The target was the C-terminal region of a probable UDP-glucose 4-epimerase from the Bacillus cereus group.

Target sequence: MSLENYLYFYKKKYGMDYVVCRYSNPYGKYQNPLKKVGAINCFLYQHLSNKKINIRESARDYIYIDNLVEVTIQLSQFNHLNSCVYNIGSGKGLSLKRIIVELEKLTERKVDFICYRQKQENVQKIILNIDRVRRECNWEPKVDFKSGIRLNKLWIEEILYSIK

Starting minibinder: MVKFYTKEEYKKLGLDALIVAEIDKENFEENKEKFIKEFKKRLPEVEYDEDKPIIFYKGIKNKKLLK

Backbone model:
Amino acid sequence: MSLENYLYFYKKKYGMDYVVCRYSNPYGKYQNPLKKVGAINCFLYQHLSNKKINIRESARDYIYIDNLVEVTIQLSQFNHLNSCVYNIGSGKGLSLKRIIVELEKLTERKVDFICYRQKQENVQKIILNIDRVRRECNWEPKVDFKSGIRLNKLWIEEILYSIK
Amino acid sequence: MVKFYTKEEYKKLGLDALIVAEIDKENFEENKEKFIKEFKKRLPEVEYDEDKPIIFYKGIKNKKLLK
């Protein structure tokens, strides 16, 4: 039985509405930068630690975690919403090279990185269409990328200082 | 109230997801801070998978129906 069929079954059996959120790549406070997940926190940690960053170019939709919390609260509050699926993301793509540029601007220091050549141009762009949540909730992400990495820098610095 | 299901609980329900939560709409403002704290705690810890959603059920009259 598919996920959709289970959701519908419980809606009918118990009379409960649901919301399904498909998020783009989240980044934010408390996301462990030492795990090999979440490029933004990993790169920020490596850069602030004076380590070389290794990248294979890609582009993704990244969204600061507080935006996800905000929209989830809004979706949970609306009484008139049907049981529905929402894409939640920034609606914008960021390449890893663009992330590097923004890290350099944020820290006013060059990033030491190596970009490995891909044999195939297998760069998948996954940018979410967020028109539904915009229209139905009058919602846009309020924390943009520049603000989000500034907030994360402060948190990563606290980690680095506590390790010493 | 606010309930975040364990992975074991929601997988038994056939809900293949990153997070499954239930929020009581009738007392939402009383539960809002608790929901925010729990959601912010759990979201950074998930192993992100673009094919798996986050699901929340909006308040029902009998919130024990998913057990």
């Amino acid at each position: 039985m598919s996920l959709e069929n289970y959701l519908y079954f419980y809606k009918k059996k118990y009379g409960m509405d649901y919301v399904v959120c498909r998020y783009s790549n989240p980044y934010g406070k408390y996301q462990n930068p030492l795990k090999k997940v979440g490029a933004i926190n990993c790169f920020l940690y490596q850069h602030l630690s004076n380590k070389k960053i290794n990248i294979r170019e890609s582009a993704r939709d990244y969204i600061y975690i507080d935006n996800l919390v905000e929209v989830t609260i809004q979706l949970s509050q609306f009484n008139h919403l049907n049981s529905c699926v929402y894409n939640i993301g920034s609606g914008k793509g960021l390449s890893l090279k663009r992330i590097i540029v923004e890290l350099e601007k944020l820290t006013e220091r060059k990033v030491d990185f190596i970009c490995y050549r891909q044999k195939q141009e297998n760069v998948q762009k996954i940018i979410l269409n967020i028109d539904r949540v915009r229209r139905e909730c009058n919602w846009e992400p309020k924390v943009d990328f520049k603000s989000g990495i500034r907030l994360n820098k402060l948190w990563i610095e606290e980690i680095l200082y506590s390790i010493k | 109230m606010v309930k975040f299901y364990t992975k074991e609980e929601y997988k038994k329900l056939g809900l293949d997801a990153l997070i499954v939560a239930e929020i009581d709409k009738e007392n939402f403002e009383e539960n809002k801070e608790k929901f925010i704290k729990e959601f912010k705690k759990r979201l950074p810890e998930v192993e992100y998978d673009e094919d798996k959603p986050i699901i929340f059920y909006k308040g029902i009259k009998n919130k024990k129906l998913l057990k």

All structures and binding effects described here are computational predictions that experiments would have to confirm.

The first step made the binder changes Pro53→Leu + Leu65→Glu. Both lay in loops, Pro53 against target Leu3 and Val20, and Leu65 against target Tyr14. The pair was predicted to weaken binding greatly, and no reliable complex emerged. Losing proline's rigidity or putting a charge at a nonpolar contact could have been responsible. The starting design remained the parent sequence.

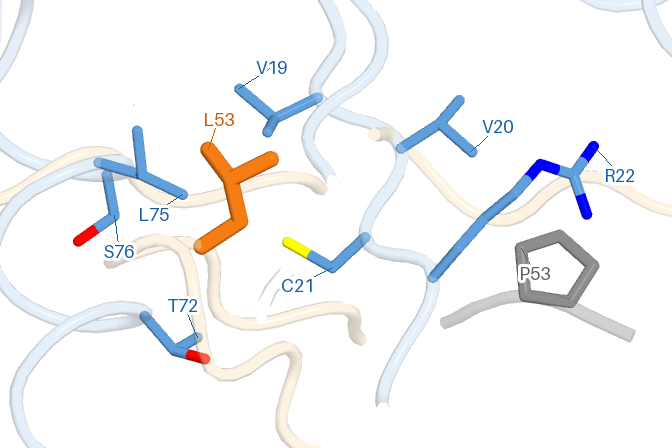
Pro53→Leu overlaid on the parent's pose near target Val20, Cys21 and Arg22, with the old side chain gray, the new one orange and target residues blue. Dashes in these pictures mark polar contacts in a single prediction; a bond that most other predictions lack is treated as absent in the text.

Step 2 combined Leu43→Asn + Phe56→Leu. Leu43, in the binder's second helix, touched target Tyr23, Ile65 and Leu68. Phe56, in its third strand, paired backbones with target Val19 and packed among Val19, Cys21, Thr72, Leu75 and Ser76. Predicted affinity fell sharply, leaving the binding mode uncertain. A polar amide probably suited the hydrophobic patch poorly, although the smaller side chain at position 56 may have contributed.

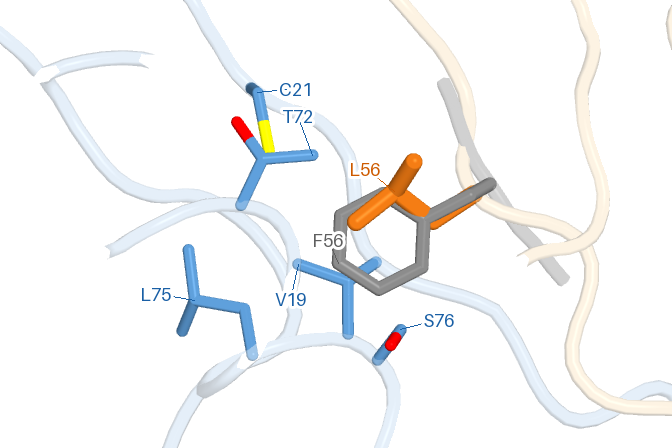
Phe56→Leu among target Val19, Cys21, Thr72, Leu75 and Ser76.

Step 3 altered the same strand with Ile55→Trp + Tyr57→Met. Ile55 had rested on target Leu3 and Leu7, and Tyr57 on target Leu7, Met16 and Tyr18. The calculation strongly disfavored the variant and could not place it with confidence. Both replacements were hydrophobic, suggesting that shape mattered on this face.

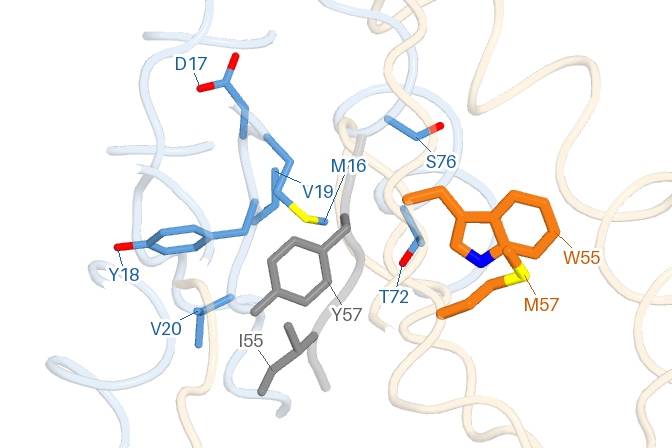
Tyr57→Met + Ile55→Trp overlaid on the parent's pose beside target Met16, Tyr18 and Val20.

In step 4, Tyr48→Phe + Glu50→Lys changed the loop before that strand. Tyr48 had hydrogen-bonded to the backbone of target Tyr23 and lain along Tyr23 through Pro26, while Glu50 grazed target Ile126. The result was a predicted loss. Phe48 kept the packing but lacked the hydrogen bond, and Lys50 leaned on Ile126. The missing hydroxyl was a plausible cause, though inseparable from the charge reversal.

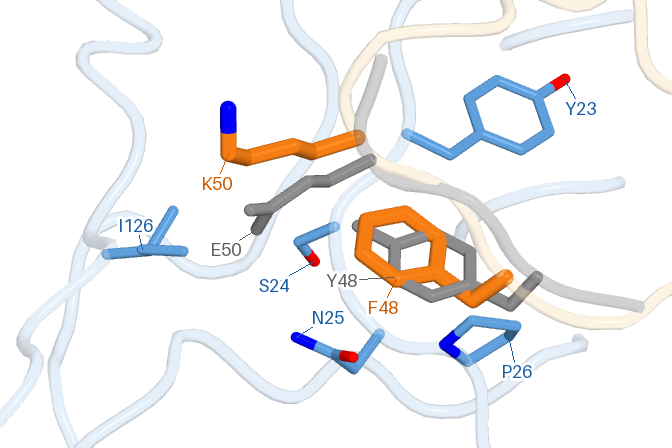
Tyr48→Phe + Glu50→Lys with target Tyr23, Ser24, Asn25, Pro26 and Ile126.

Step 5 introduced Leu43→Phe + Phe56→Tyr, at the helix residue facing target Tyr23, Ile65 and Leu68 and the strand residue lying among target Val19, Cys21 and Thr72. The variant was expected to be a much weaker binder and had no dependable docking. The added ring or hydroxyl may have crowded sites that were already filled.

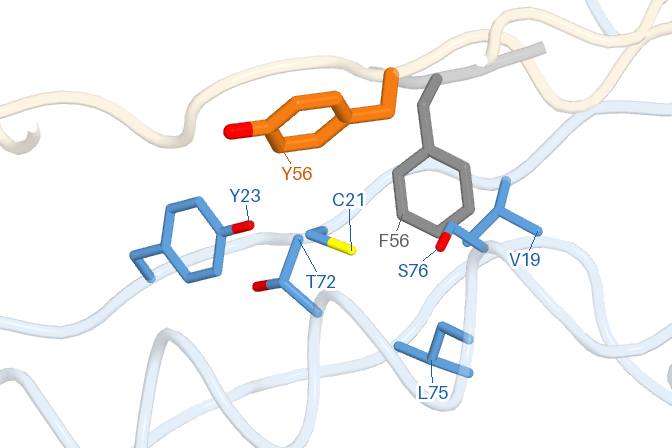
Phe56→Tyr with target Val19, Cys21, Tyr23 and Thr72.

Step 6 paired Ile23→Leu + Ile55→Glu. Ile23, in the binder's second strand, only brushed target Ser76, whereas Ile55 contacted target Leu3 and Leu7. A large predicted loss followed, with no well-defined complex. Replacing a strand-favoring, branched side chain with a carboxylate beside two leucines seemed the likelier cause.

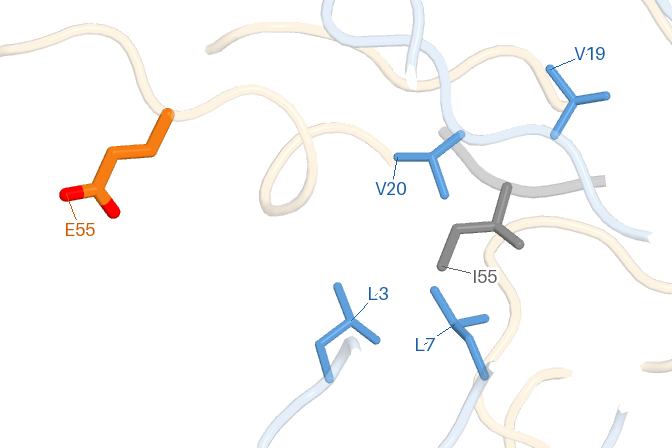
Ile55→Glu overlaid on the parent's pose near target Leu3, Leu7, Val19 and Val20.

Leu43→Pro + Lys58→His made up step 7. Leu43 covered the target's Tyr23, Ile65 and Leu68. Lys58 paired backbones with target Asp17, touched Ser76 and hydrogen-bonded to the main chain of Leu75 and Phe78. Binding was predicted to weaken severely, and the binder's position was unresolved. Proline may have distorted the helix, and histidine probably lacked lysine's reach.

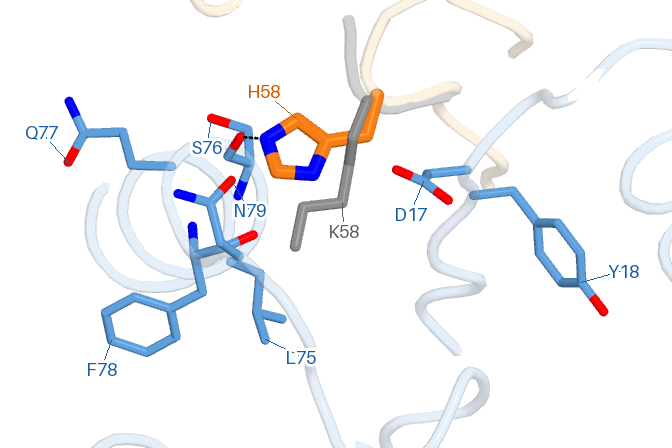
Lys58→His with target Asp17, Leu75, Ser76 and Phe78.

Step 8 applied Ile55→Tyr + Tyr57→Lys to the strand face that met target Leu3, Leu7, Met16 and Tyr18. Predicted affinity dropped steeply, and no trustworthy arrangement was found. As in step 3, a bulky ring had replaced isoleucine and a flexible chain had replaced tyrosine, which probably spoiled the fit.

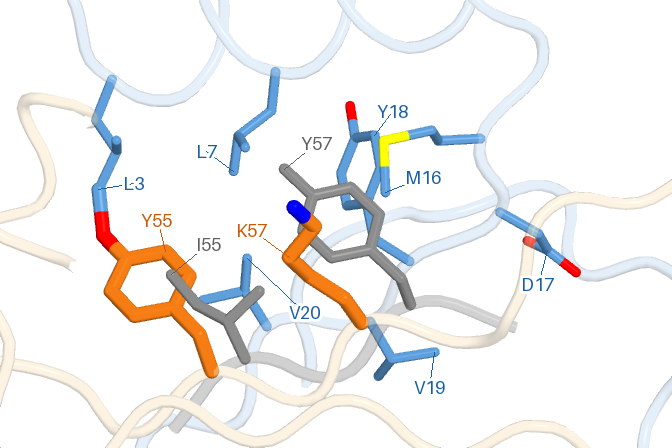
Tyr57→Lys + Ile55→Tyr with target Leu3, Leu7, Met16 and Tyr18.

Step 9 tested Tyr57→Ala + Leu65→Lys, replacing the ring on target Leu7, Met16 and Tyr18 and the leucine on target Tyr14. The calculation disfavored it. Ala57 reached only Met16, Lys65 skimmed target Lys13 and Tyr14, and binder Glu29 lost its hydrogen bond to target Gln77. Reduced hydrophobic burial was the likely cost. A complex survived without the Tyr57 ring, hinting that position 55 had mattered in steps 3 and 8.

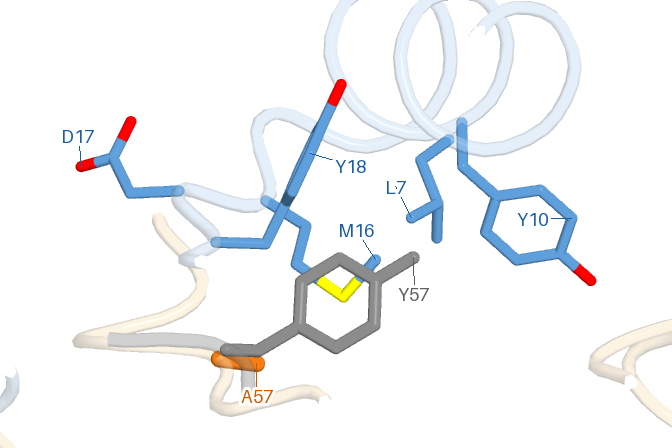
Tyr57→Ala with target Leu7, Met16 and Tyr18.

In step 10, the changes were Asp16→Tyr + Glu29→Asn. Asp16, in a binder loop, made glancing contact with target Leu3, and helical Glu29 hydrogen-bonded to target Gln77. The predicted loss was large, and the complex could not be modelled reliably. These sparse contacts did not explain so great an effect.

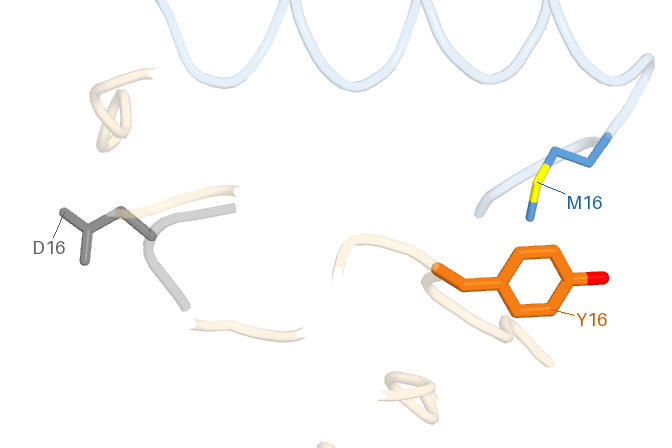
Asp16→Tyr overlaid on the parent's pose, with target Met16.

Step 11 brought Phe35→Tyr + Pro53→Trp. Helical Phe35 had packed against target Thr72 and Ile73, and Pro53 against target Leu3 and Val20. This variant was expected to bind far more weakly and settled into no convincing position. A buried hydroxyl may have been costly, or, as in step 1, a larger and less rigid residue may have disturbed the loop at position 53.

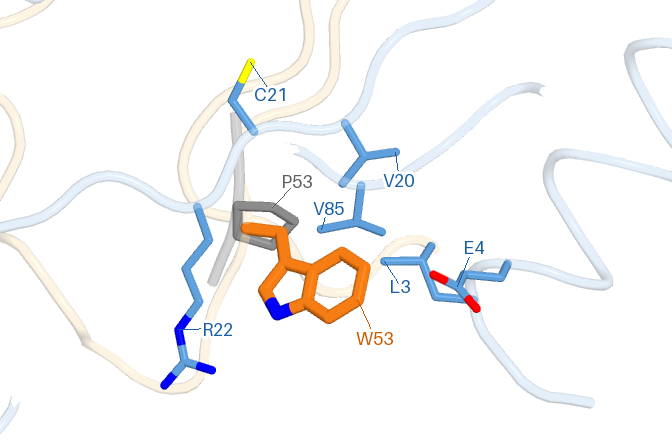
Pro53→Trp with target Leu3, Val20 and Arg22.

Step 12 comprised Leu15→Ala + Glu50→Val. Binder Leu15 sat in a loop against target Leu3, Leu7 and Tyr10, while Glu50 just reached target Ile126. Predicted affinity fell. Val50 packed against Ile126, but Ala15 made no lasting contact. Binder Leu13 also lost its backbone hydrogen bond to target Tyr10, and Leu65 left target Tyr14, suggesting that this edge of the interface had loosened.

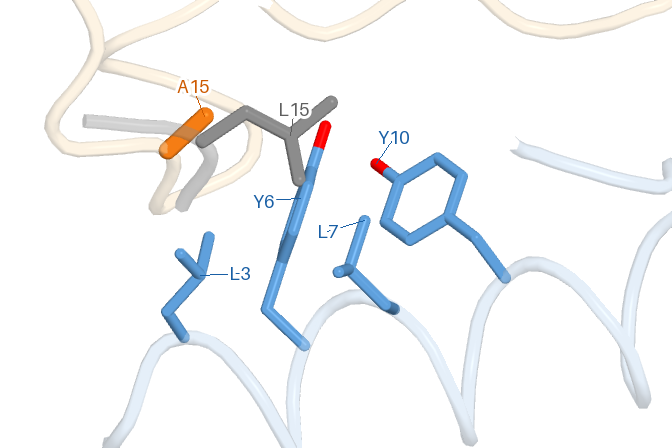
Leu15→Ala with target Leu3, Tyr6, Leu7 and Tyr10.

Step 13 joined Phe39→Leu + Lys58→Phe. Helical Phe39 had touched target Tyr23, Val69 and Thr72, and Lys58 had paired with target Asp17 and bonded to the backbone of Leu75 and Phe78. The pair was predicted to strengthen binding and became the parent sequence. Leu39 kept Val69 and Thr72, but the binder shifted. Phe58 now paired with target Val19 and packed on Val19, Thr72, Leu75 and Ser76, largely the site Phe56 had held. The strand had slid by two residues, pairing binder Ile54, Phe56 and Ile60 with target Tyr23, Cys21 and Asp17, respectively.

In the binder's loop, Glu47 gained a salt bridge to target Lys35, and Tyr48 and the Glu50 backbone gained hydrogen bonds to target Asn25. The bonds from Leu13 to target Tyr10 and from Tyr48 to target Tyr23 were lost. The new ring may have anchored this register while the smaller Leu39 made room, but neither change was tested alone.

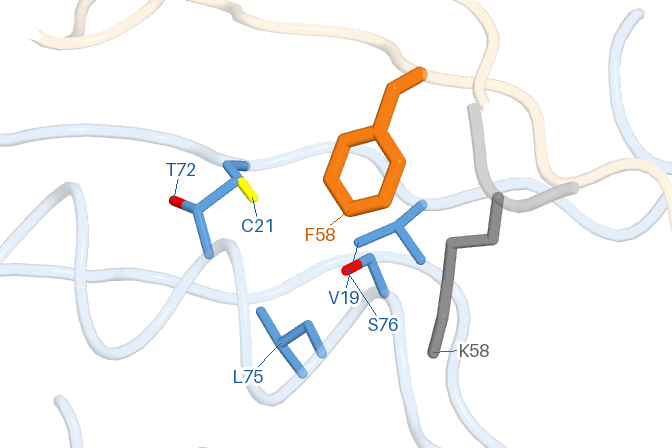
Lys58→Phe among target Val19, Cys21, Thr72, Leu75 and Ser76, with the old binder overlaid on the new pose.

Step 14 added Glu22→Trp + Glu47→Asp to this parent. Glu22, in the second strand, lightly touched target Met16, and Glu47 formed the salt bridge with target Lys35. The variant was expected to be a weaker binder. Trp22 packed on Met16, but Asp47 lost the bridge and only grazed target Val37. Aspartate kept the charge yet was probably too short to reach the lysine.

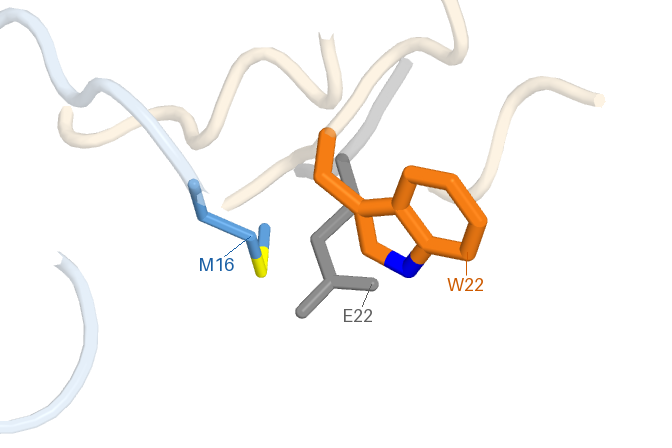
Glu22→Trp beside target Met16.

Step 15 examined Glu50→Asp + Ile54→Met. The Glu50 backbone bonded to target Asn25 and Arg60, while Ile54 paired with target Tyr23 and packed on Tyr23 and Pro26. Binding was predicted to weaken. Met54 kept those contacts and Asp50 still bonded to both partners, but binder Tyr48 lost its bond to Asn25 and Leu43 left target Leu68. Asp50 may have competed for Asn25, or methionine may have braced the strand less well.

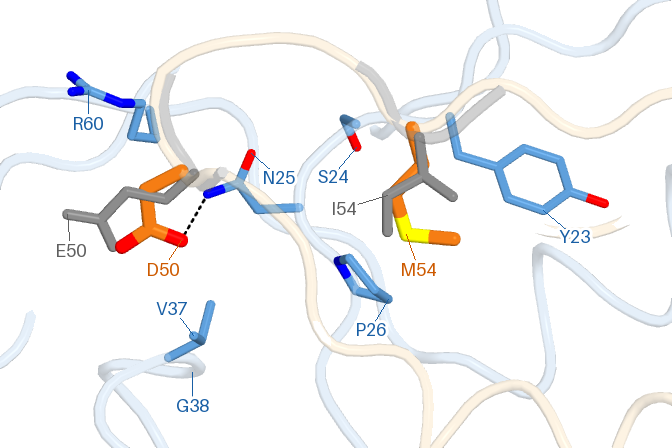
Ile54→Met + Glu50→Asp with target Tyr23, Asn25, Pro26 and Arg60.

Glu47→Met + Phe56→Tyr formed step 16. Glu47 bridged to target Lys35, and Phe56 now paired with target Cys21 and touched Tyr23 and Thr72. The outcome was a predicted loss. Tyr56 hydrogen-bonded to Tyr23, but its backbone paired with target Val19 instead. Neutral Met47 merely brushed target Val37, and the bonds from binder Tyr48 and Glu50 to target Asn25 disappeared. Disruption of the loop's polar contacts probably outweighed the new bond.

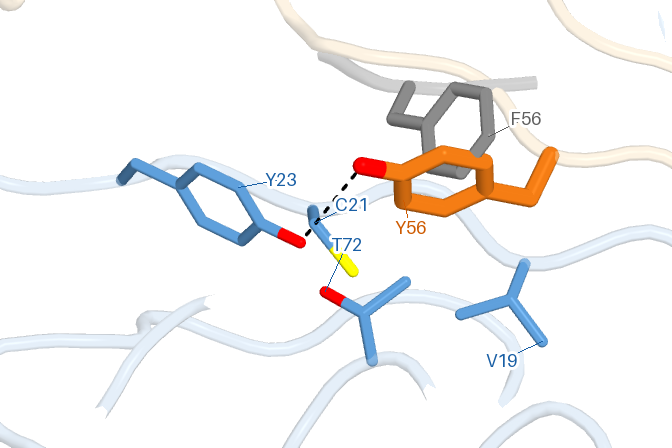
Phe56→Tyr near target Val19, Cys21, Tyr23 and Thr72, with the old binder overlaid on the new pose.

Step 17 made Phe56→Leu + Ile60→Val. Phe56 lay on target Tyr23 and Thr72, and Ile60 on target Asp17 and Ser76. Predicted affinity was essentially unchanged, and the parent sequence was retained. Both backbone pairings persisted, with Leu56 packing on target Cys21 and Tyr23 and Val60 on Ser76. Unlike in step 2, leucine was tolerated at position 56, perhaps because Phe58 now filled the aromatic site or because Leu43 was intact.

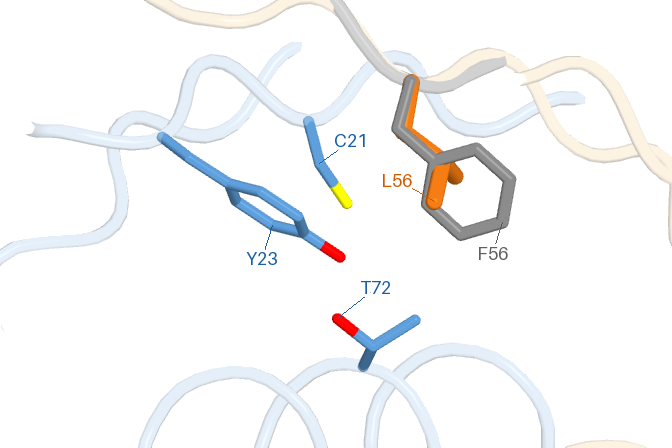
Phe56→Leu with target Cys21, Tyr23 and Thr72.

Step 18 introduced Pro44→Lys + Leu66→Lys. Pro44, at the end of the second helix, touched target Tyr30, Gln31 and Ile65, while Leu66 scarcely reached target Tyr14. Predicted affinity rose, and both changes entered the parent sequence. Lys44 kept Tyr30 and Gln31, and Lys66 had no stable partner. Binder Lys40 gained contact with target Ile65 and Glu22 bonded to target Tyr18, although Phe28 left target Ser76 and Gln77. Removing proline may have relaxed the helix, and lysine may have better suited an exposed tail, but the contacts gave no clear explanation.

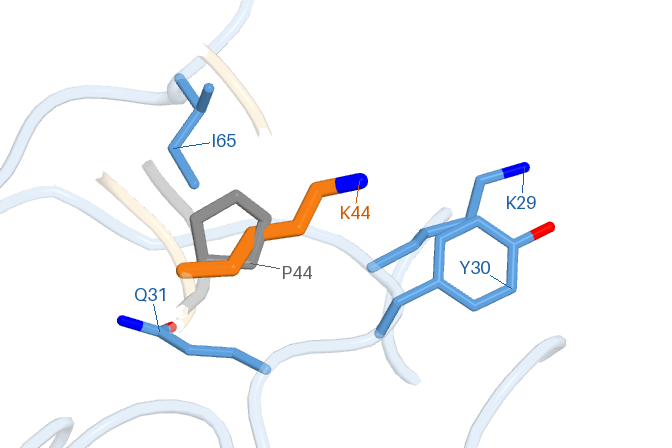
Pro44→Lys with target Lys29, Tyr30, Gln31 and Ile65.

Step 19 tried Ile23→Phe + Lys63→Glu. Binder Ile23 skimmed target Met16 and Ser76, and Lys63 had no persistent contact. The calculation disfavored the pair. Phe23 only brushed Ser76 and Glu63 stayed free, while binder Glu22 lost target Tyr18 and Lys32 lost target Ile73. The effect was probably indirect, perhaps through altered packing within the binder.

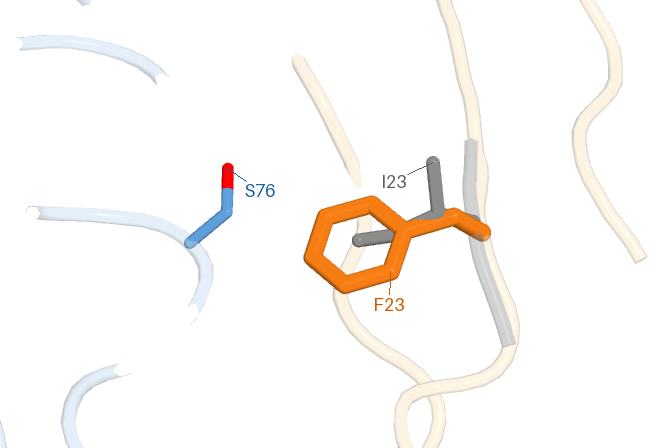
Ile23→Phe near target Ser76.

The best design came from step 18 and carried Phe39→Leu + Pro44→Lys + Lys58→Phe + Leu66→Lys. Its interface was modelled with confidence, and it was expected to be a stronger binder than the starting design.

Final sequence: MVKFYTKEEYKKLGLDALIVAEIDKENFEENKEKFIKELKKRLKEVEYDEDKPIIFYFGIKNKKLKK

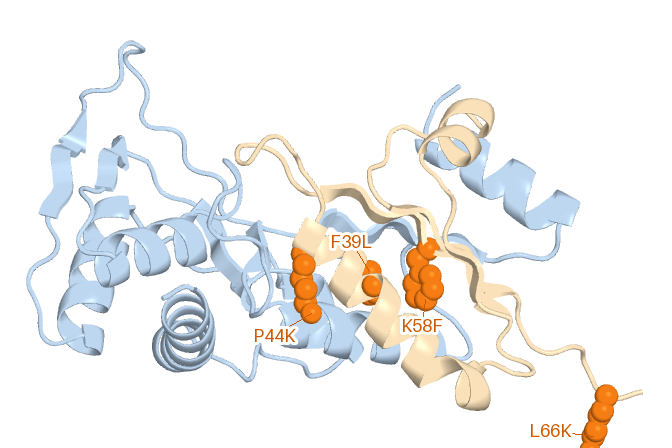
The whole final complex, with the target pale blue, the binder pale orange and the side chains that differ from the start as orange spheres.

Overall, the predictions favored a binder strand paired through positions 54, 56, 58 and 60 with target Tyr23, Cys21, Val19 and Asp17. They favored phenylalanine at 58, beside target Val19, Thr72 and Ser76, while smaller hydrophobic residues were tolerated at 56 and 60. Alongside, binder Phe28, Phe35, Ile36, Leu39 and Leu43 supplied a nonpolar helix face for target Ile65, Leu68, Val69, Thr72 and Ile73. The loop was best served by polar groups with enough reach: Glu47 for target Lys35 and the Tyr48 hydroxyl for target Asn25, with Glu50 and Asp51 meeting target Arg60. Lysines at 44 and 66 were favored together.

The calculations argued against shortening or neutralizing Glu47, and against replacing Leu43, Glu50, Pro53, Ile55 or Tyr57 with the residues tried. Because every change came with a partner, and most of these positions were probed only before the strand shifted, those cautions applied more firmly to the tested pairs than to any single residue.